Fitting an antibody to the loops of a Streptomyces DUF6083 protein

A surface built largely from loops asks a binder to satisfy several kinds of chemistry at once. Exposed backbone needs hydrogen-bond partners, prolines offer small nonpolar faces, and charged side chains must be paired or left in water. The site on this DUF6083 domain-containing protein from Streptomyces combined all three with histidine and tryptophan rings on nearby helices. The binder was an antibody Fv, examined as a ranked series of variants. Each structure and each effect described here came from a model's computation, and none was measured.

Target sequence: MGDTGTPQTAQEWADLQQAIDDDQGRDDGAIPGPEPAPACPGCGLAGDIHPTHYRWWIRLDPEDPEPLAAHTIPPRQRWHIDPDGTALNSRDDEPRPGQTCRISHHLVCPRAGRPDLAEWLTAWTAANEERATLLPSQLRVRGDAA

Starting heavy and light chains: VH: QVQLQESGPGLVKPSETLSLTCTVSGFPIFPYVYHWVRQAPGKGLEWLGVIDGAGTAYYNTPFTSRLTISVDTSKNQFSLKLSSVTAADTAVYYCARGDDEYLYHWGQGTLVTVSS VL: EIVLTQSPDFQSVTPKEKVTITCRASQSVGRNLHWYQQKPDQSPKLLIKHASTLLSGIPSRFSGSGSGTDFTLTINSLEAEDAATYYCQQGINGLFTFGQGTKLEIK

A model of the two together, with the target as the first chain:
Amino acid sequence: MGDTGTPQTAQEWADLQQAIDDDQGRDDGAIPGPEPAPACPGCGLAGDIHPTHYRWWIRLDPEDPEPLAAHTIPPRQRWHIDPDGTALNSRDDEPRPGQTCRISHHLVCPRAGRPDLAEWLTAWTAANEERATLLPSQLRVRGDAA
Amino acid sequence: QVQLQESGPGLVKPSETLSLTCTVSGFPIFPYVYHWVRQAPGKGLEWLGVIDGAGTAYYNTPFTSRLTISVDTSKNQFSLKLSSVTAADTAVYYCARGDDEYLYHWGQGTLVTVSS
Amino acid sequence: EIVLTQSPDFQSVTPKEKVTITCRASQSVGRNLHWYQQKPDQSPKLLIKHASTLLSGIPSRFSGSGSGTDFTLTINSLEAEDAATYYCQQGINGLFTFGQGTKLEIK
């Protein structure tokens, strides 16, 4: 072993893995800590909450039964639910023809302020903003009243 | 609400190209997945292929040399071309919306007869 | 290639009776097995997805079961409008195949 940057102890390996997981959760717009309420704290819209394999949570935009064509979603924004209910991001993997995916609510949340979205995702975010203004006013910002 | 409508010539001569269009209404075609399925008279269902709004298509193995599926998102349409047809290609052709596991919206189908 | 074999090919059935249709896959498809109904001169209609999940608006007399290679569609107390051809379908790796179909007629 020539490189002194390689972890030498179990604790050093665990620390490296935790740093990797935290970077991934931030990149994904995932939610650290305990299971969050379905409603987005920023806009009030409910999403589907799923755990990830790195112990963060992802709020997916609801779409039953309207799954999205994976090739129409940018790489690293494509989410899939495994049989155990865990959300997996396919990163840079090429989707199969006809494969569908979910998107995070964070991608299309009107409060997230995301630049550089494809035009139709920008339109989706605008539709979500209108949908959020139609929520009952006494419930608009609670998100977890359900 | 979502409607899929097949259109095209009902009669095609042998060795020519069968050409069909599916027009989707009630929904934008772009972010979803669409299929072609056919059914010869008195026979079962045969899956032909799939396309998404990004234009990525995949074909059932027997058809890879003869079949082209394409999409035109500005017209909210996707299309099928099957070259070098024979009487064995006589069938009702369905367009359908689905995913990579099942099909949940079907067009009403159009009969295409291959005959001299 | 995954081949789906249905049984029976044809069945003549008295109203109000229970009907069972089977589908056998040549290799495991997990729960990636779906059922369609096609009435005469109509396009197919999805009844059941993922072996046992009824679609919205499908009567509760329809049910599905199974996983792996052996699957069953059950119609509990058959109605006259259930006369149709029924197909199973799998989509492993996005490659669809259909069973040959089971035709039900009313006596």
């Amino acid at each position: 072993m020539g490189d002194t940057g390689t972890p030498q102890t179990a604790q050093e390996w665990a620390d490296l893995q935790q740093a990797i997981d935290d970077d991934q959760g931030r990149d994904d717009g995932a939610i650290p800590g305990p299971e969050p309420a379905p409603a987005c704290p920023g806009c009030g819209l409910a999403g589907d909450i799923h755990p990830t394999h790195y112990r963060w949570w992802i709020r997916l935009d609801p779409e039953d039964p309207e799954p999205l064509a994976a090739h129409t979603i940018p790489p690293r924004q494509r989410w899939h639910i495994d049989p155990d209910g865990t959300a997996l991001n396919s990163r840079d993997d090429e989707p199969r023809p006809g494969q569908t995916c979910r998107i995070s609510h964070h991608l299309v949340c009107p409060r997230a302020g995301r630049p550089d979205l494809a035009e139709w995702l920008t339109a989706w975010t605008a539709a979500n903003e209108e949908r959020a203004t139609l929520l009952p006013s006494q419930l608009r910002v609670r998100g977890d009243a359900a | 609400q979502v409607q899929l409508q097949e259109s095209g010539p009902g009669l095609v001569k042998p060795s020519e190209t069968l050409s069909l269009t599916c027009t989707v209404s009630g929904f934008p075609i772009f972010p979803y997945v669409y299929h072609w399925v056919r059914q010869a008279p008195g026979k079962g269902l045969e899956w032909l292929g799939v396309i998404d709004g990004a234009g990525t298509a995949y074909y059932n193995t027997p058809f890879t040399s003869r079949l082209t599926i394409s999409v035109d998102t500005s017209k909210n349409q996707f299309s099928l071309k099957l070259s070098s047809v024979t009487a064995a290609d006589t069938a009702v052709y369905y367009c359908a919306r689905g995913d990579d596991e099942y099909l949940y919206h079907w067009g009403q189908g159009t009969l295409v007869t291959v005959s001299s | 290639e995954i081949v789906l074999t249905q049984s029976p090919d044809f069945q003549s059935v008295t109203p109000k009776e229970k009907v069972t249709i089977t589908c056998r896959a040549s290799q495991s498809v997990g729960r990636n097995l779906h059922w369609y109904q096609q009435k005469p001169d109509q396009s197919p209609k999805l009844l059941i997805k993922h072996a046992s999940t009824l679609l919205s608006g499908i009567p509760s007399r329809f049910s599905g079961s199974g996983s792996g290679t052996d699957f069953t569609l059950t119609i509990n107390s058959l109605e006259a409008e259930d006369a149709a051809t029924y197909y199973c379908q799998q989509g492993i790796n996005g490659l669809f195949t259909f069973g040959q179909g089971t035709k039900l007629e009313i006596k």

Residues were numbered sequentially along each chain, without an antibody numbering scheme. In the starting design, which served as the first lead, heavy F30 to V33 of CDR-H1 lay against the target's E66 to A69 loop and reached its T72, G98 and W120. CDR-H2 met target H71, P97 and G98. In CDR-H3, heavy R97 and D100 formed salt bridges with target E66 and R96, respectively.

The first design combined heavy V33→H with heavy G53→Q and was far less likely to bind, by the model. Heavy V33 had rested on target A69 and G98, while heavy G53 only grazed target T72. The variant could not be placed reliably on the target. Both changes added bulk near the target, so crowding was plausible, but their effects could not be separated.

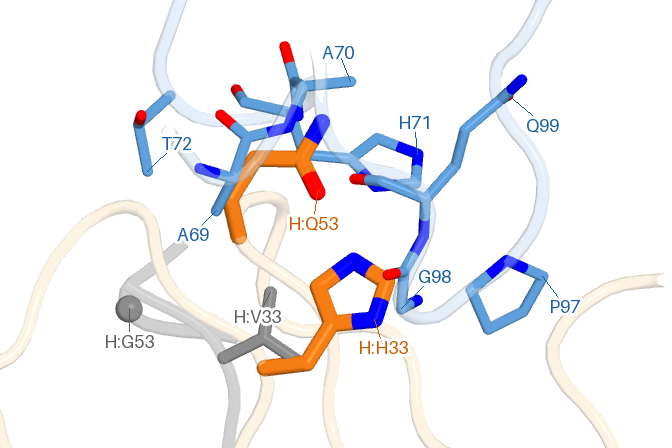
Heavy V33→H and G53→Q are laid onto the earlier pose near target A69, T72 and G98, with old side chains gray, new ones orange and target residues blue. Here and below, any dashes link polar atoms that lie close in one sampled model; the text goes by what most predictions agree on, which may be fewer bonds.

Heavy F30→S together with heavy A54→K also made predicted binding far less likely. The ring of heavy F30 had lain against target T72 and W120, and the methyl group of heavy A54 against target H71. No dependable complex emerged to show whether the lost ring, the long charged lysine or both were responsible.

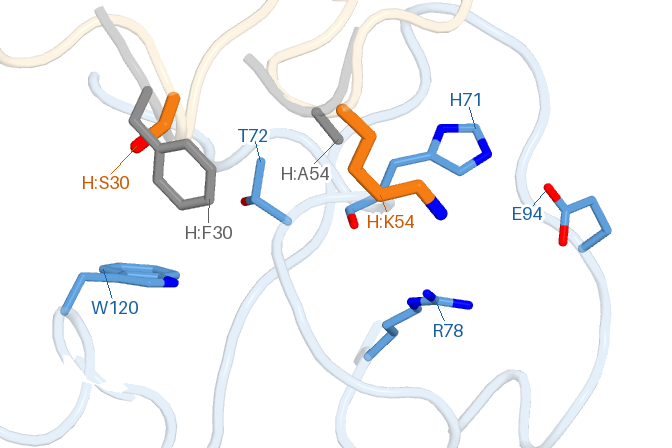
Heavy F30→S and A54→K are superimposed on the earlier pose beside target H71, T72 and W120.

With heavy G53→K alone, the model judged binding far less likely and settled on no clear arrangement. Since glycine had made so little contact with target T72, its value probably lay in taking up little room or permitting a particular backbone turn. Either explanation also fitted the earlier design with glutamine here.

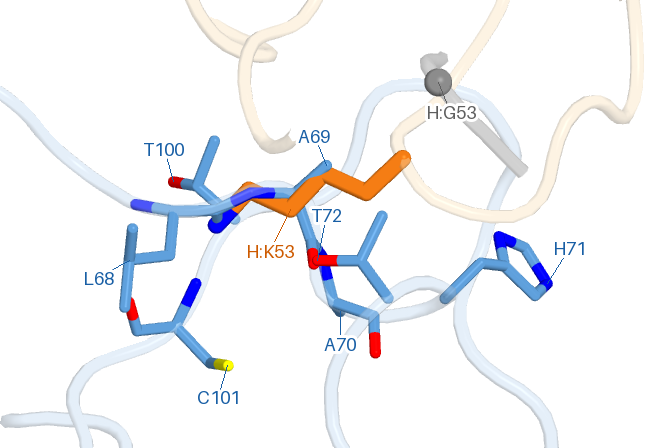
Heavy G53→K is laid onto the earlier pose among target A69, H71 and T72.

Heavy D99→S gave a design that was more likely to bind, by the model. Aspartate had touched target T100, and serine kept that contact while adding target P67. Neighboring heavy D100 gained backbone-mediated hydrogen bonds with target T100, although heavy D52 lost its hydrogen bond to target H71. A smaller, uncharged residue may have let CDR-H3 settle closer to the target's loops. This design became the current lead.

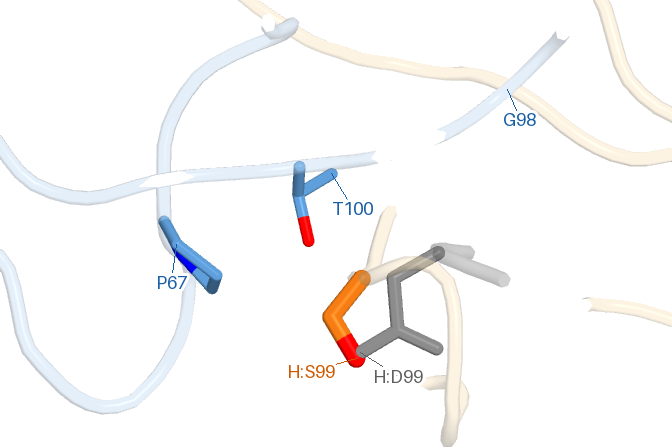
Heavy D99→S is shown with target P67, G98 and T100.

On that background, heavy V33→L and heavy D100→W left the antibody far less likely to bind in the prediction. Heavy V33 had fitted against target A69, G98 and T100. Heavy D100 had paired with target R96, touched Q99 and hydrogen-bonded to T100. Tryptophan could not supply the negative charge and leucine needed more room, so either might have contributed, but no trustworthy structure was available to tell.

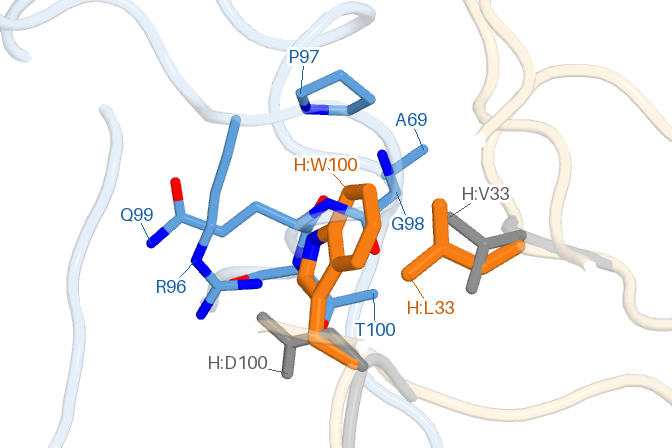
Heavy V33→L and D100→W are placed on the earlier pose with target A69, R96, G98 and T100.

Pairing heavy P31→F with light K49→N lowered the modelled likelihood of binding. Like proline, phenylalanine contacted target W120 and made a backbone hydrogen bond to target A69. Light position 49, in the framework, had no lasting target contact in either form. The contacts thus did not explain the decline, and neither change was tested alone.

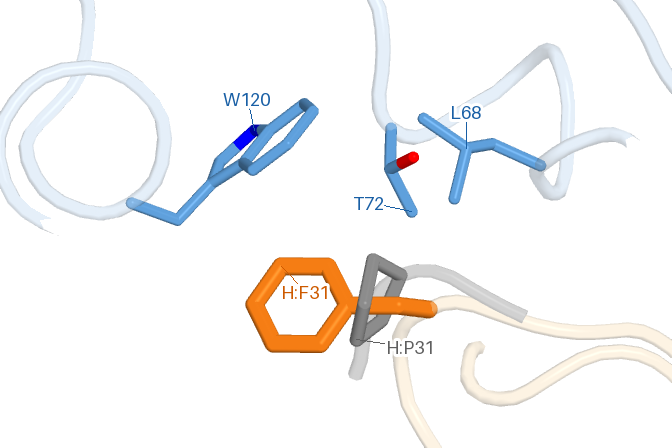
Heavy P31→F is shown beside target L68, T72 and W120.

After heavy R97→Q, the design was about as likely to bind as the current lead, by the model. Arginine's salt bridge to target E66 disappeared, and glutamine merely brushed target P65. The ion pair apparently added little, as can happen when attraction only just repays the cost of taking charges out of water. The lead kept arginine.

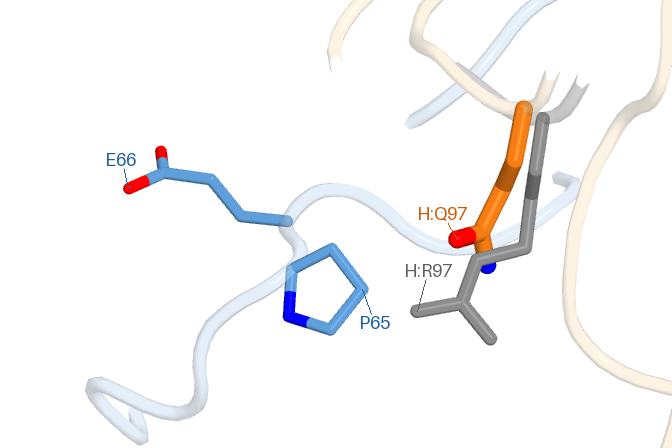
Heavy R97→Q appears with target P65 and E66.

Heavy D100→P made binding far less likely in the model, which gave no reliable placement. Proline lacked both the carboxylate that had paired with target R96 and a backbone NH, and its ring could have distorted the segment bonded to target T100. Along with the earlier design carrying tryptophan, this suggested that aspartate's polar network mattered.

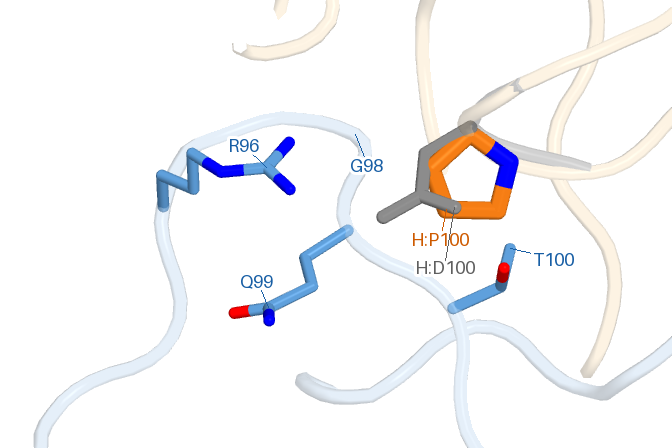
Heavy D100→P is overlaid on the earlier pose near target R96, Q99 and T100.

Heavy F30→Y left the predicted chance of binding essentially unchanged. Phenylalanine had contacted target T72 and W120, whereas tyrosine retained only T72. Losing the contact between the rings had no evident cost, but the change was not carried forward.

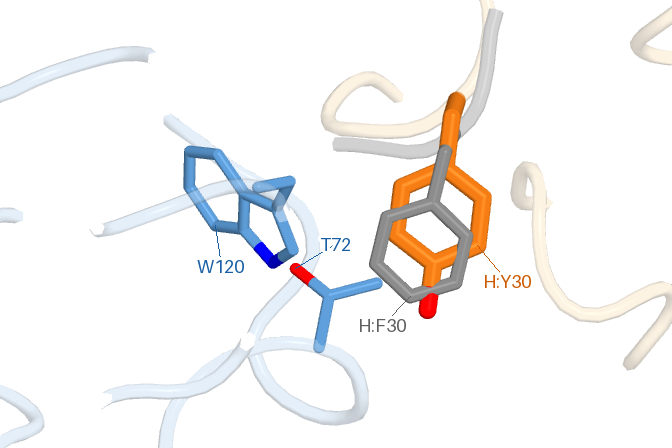
Heavy F30→Y is drawn with target T72 and W120.

With heavy F30→T, binding was again about equally likely by the model, and the lead stood. Threonine only skimmed target A69, T72 and W120, so a large ring seemed dispensable here. That cast suspicion on heavy A54→K in the earlier pair, although serine at heavy position 30 was never tested alone.

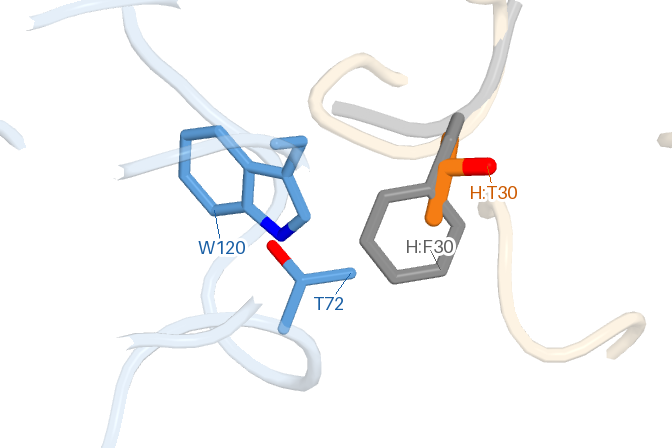
Heavy F30→T is shown near target T72 and W120.

The design carrying heavy D52→F was far less likely to bind, according to the model. In the current lead, aspartate still lay against target H71 despite having lost its hydrogen bond. The variant's placement was too uncertain to assign contacts, but a bulky nonpolar ring probably suited this space less well than a short polar group.

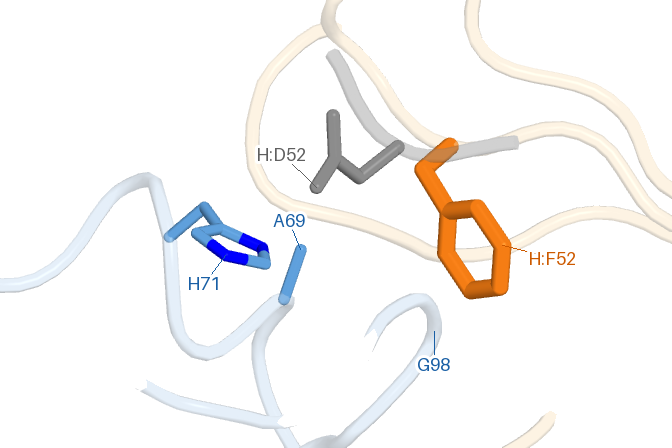
Heavy D52→F appears among target A69, H71 and G98.

Heavy T56→S raised the computed likelihood of binding. Serine rested on target P97 as threonine had, and the hydrogen bond from heavy D52 to target H71 returned. Removing the branching methyl group may have allowed a small adjustment of CDR-H2. This design, with serines at heavy positions 56 and 99, became the current lead.

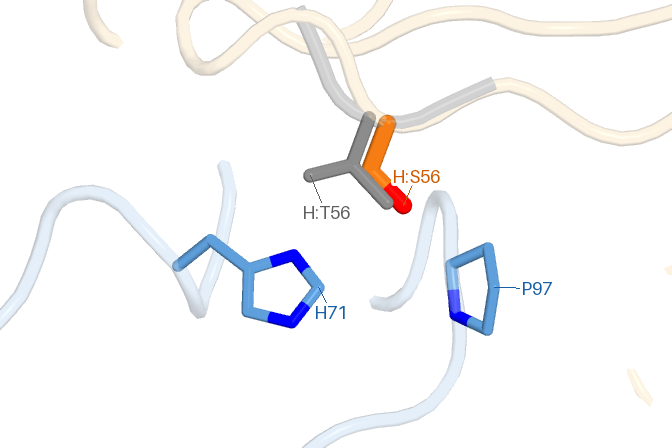
Heavy T56→S is shown with target H71 and P97.

Heavy R97→F made the antibody neither clearly more nor less likely to bind, by the model. Phenylalanine gave up the salt bridge to target E66 and found no consistent partner. Heavy Y32 came against E66, while heavy S56 lost its contact with target P97. As with glutamine, the salt bridge appeared optional, and the lead was unchanged.

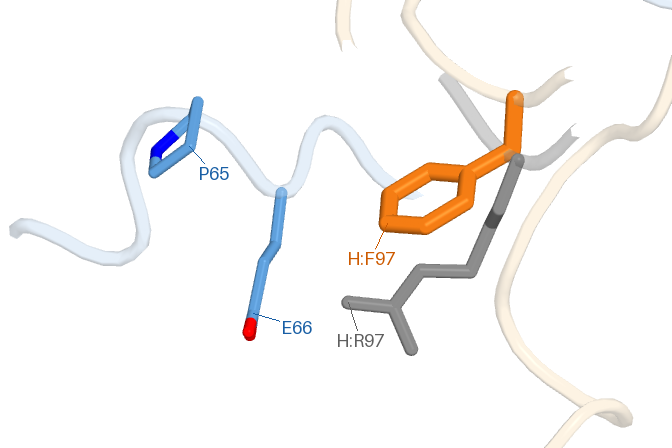
Heavy R97→F is drawn near target P65 and E66.

Heavy S56→Y with heavy Y58→D produced a design that the model found more likely to bind. Serine had touched only target P97, whereas the new tyrosine lay against both H71 and P97. At heavy position 58, aspartate rested on target P97, which the old tyrosine had only grazed, and heavy A54 regained contact with target H71. Aromatic rings pack well against histidine and proline, so moving the ring along CDR-H2 may have improved the fit. The gain belonged to the pair, and both changes were kept.

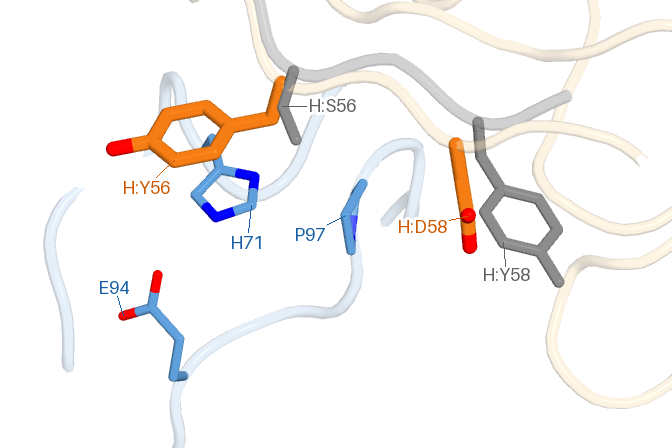
Heavy S56→Y and Y58→D are shown with target H71, E94 and P97.

That design ranked best overall and was far more likely to bind than the start, by the model, with a confidently predicted interface. It differed from the start by heavy T56→Y, Y58→D and D99→S.

Final heavy and light chains: VH: QVQLQESGPGLVKPSETLSLTCTVSGFPIFPYVYHWVRQAPGKGLEWLGVIDGAGYADYNTPFTSRLTISVDTSKNQFSLKLSSVTAADTAVYYCARGSDEYLYHWGQGTLVTVSS VL: EIVLTQSPDFQSVTPKEKVTITCRASQSVGRNLHWYQQKPDQSPKLLIKHASTLLSGIPSRFSGSGSGTDFTLTINSLEAEDAATYYCQQGINGLFTFGQGTKLEIK

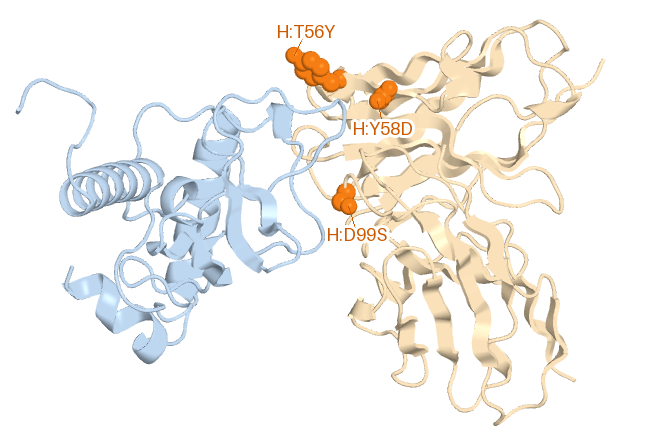
The whole final complex is shown with the target pale blue, the binder pale orange and the side chains that differ from the start as orange spheres.

The predictions favored an interface carried mainly by the heavy chain, with light N93 adding a backbone hydrogen bond to target R96. In CDR-H3, they favored aspartate at heavy 100, bonded to target R96 and T100, beside a small neutral serine at heavy 99. Around target H71 and P97, they favored tyrosine at heavy 56 together with aspartate at heavy 58, supported by a short polar aspartate at heavy 52 and glycine at heavy 53. Heavy P31, V33 and A54 supplied compact packing and seemed best retained, though each was changed only as part of a pair.

The ring at heavy 30 and the positive charge at heavy 97 could each be given up with little predicted effect. The changes to avoid were long or bulky side chains at heavy 52 and 53, probably also at heavy 33 and 54, and replacements that dismantled the polar contacts of heavy D100. By the model, this target wanted small residues close to its loops, an acid facing its R96, and an aromatic ring where it could reach both H71 and P97.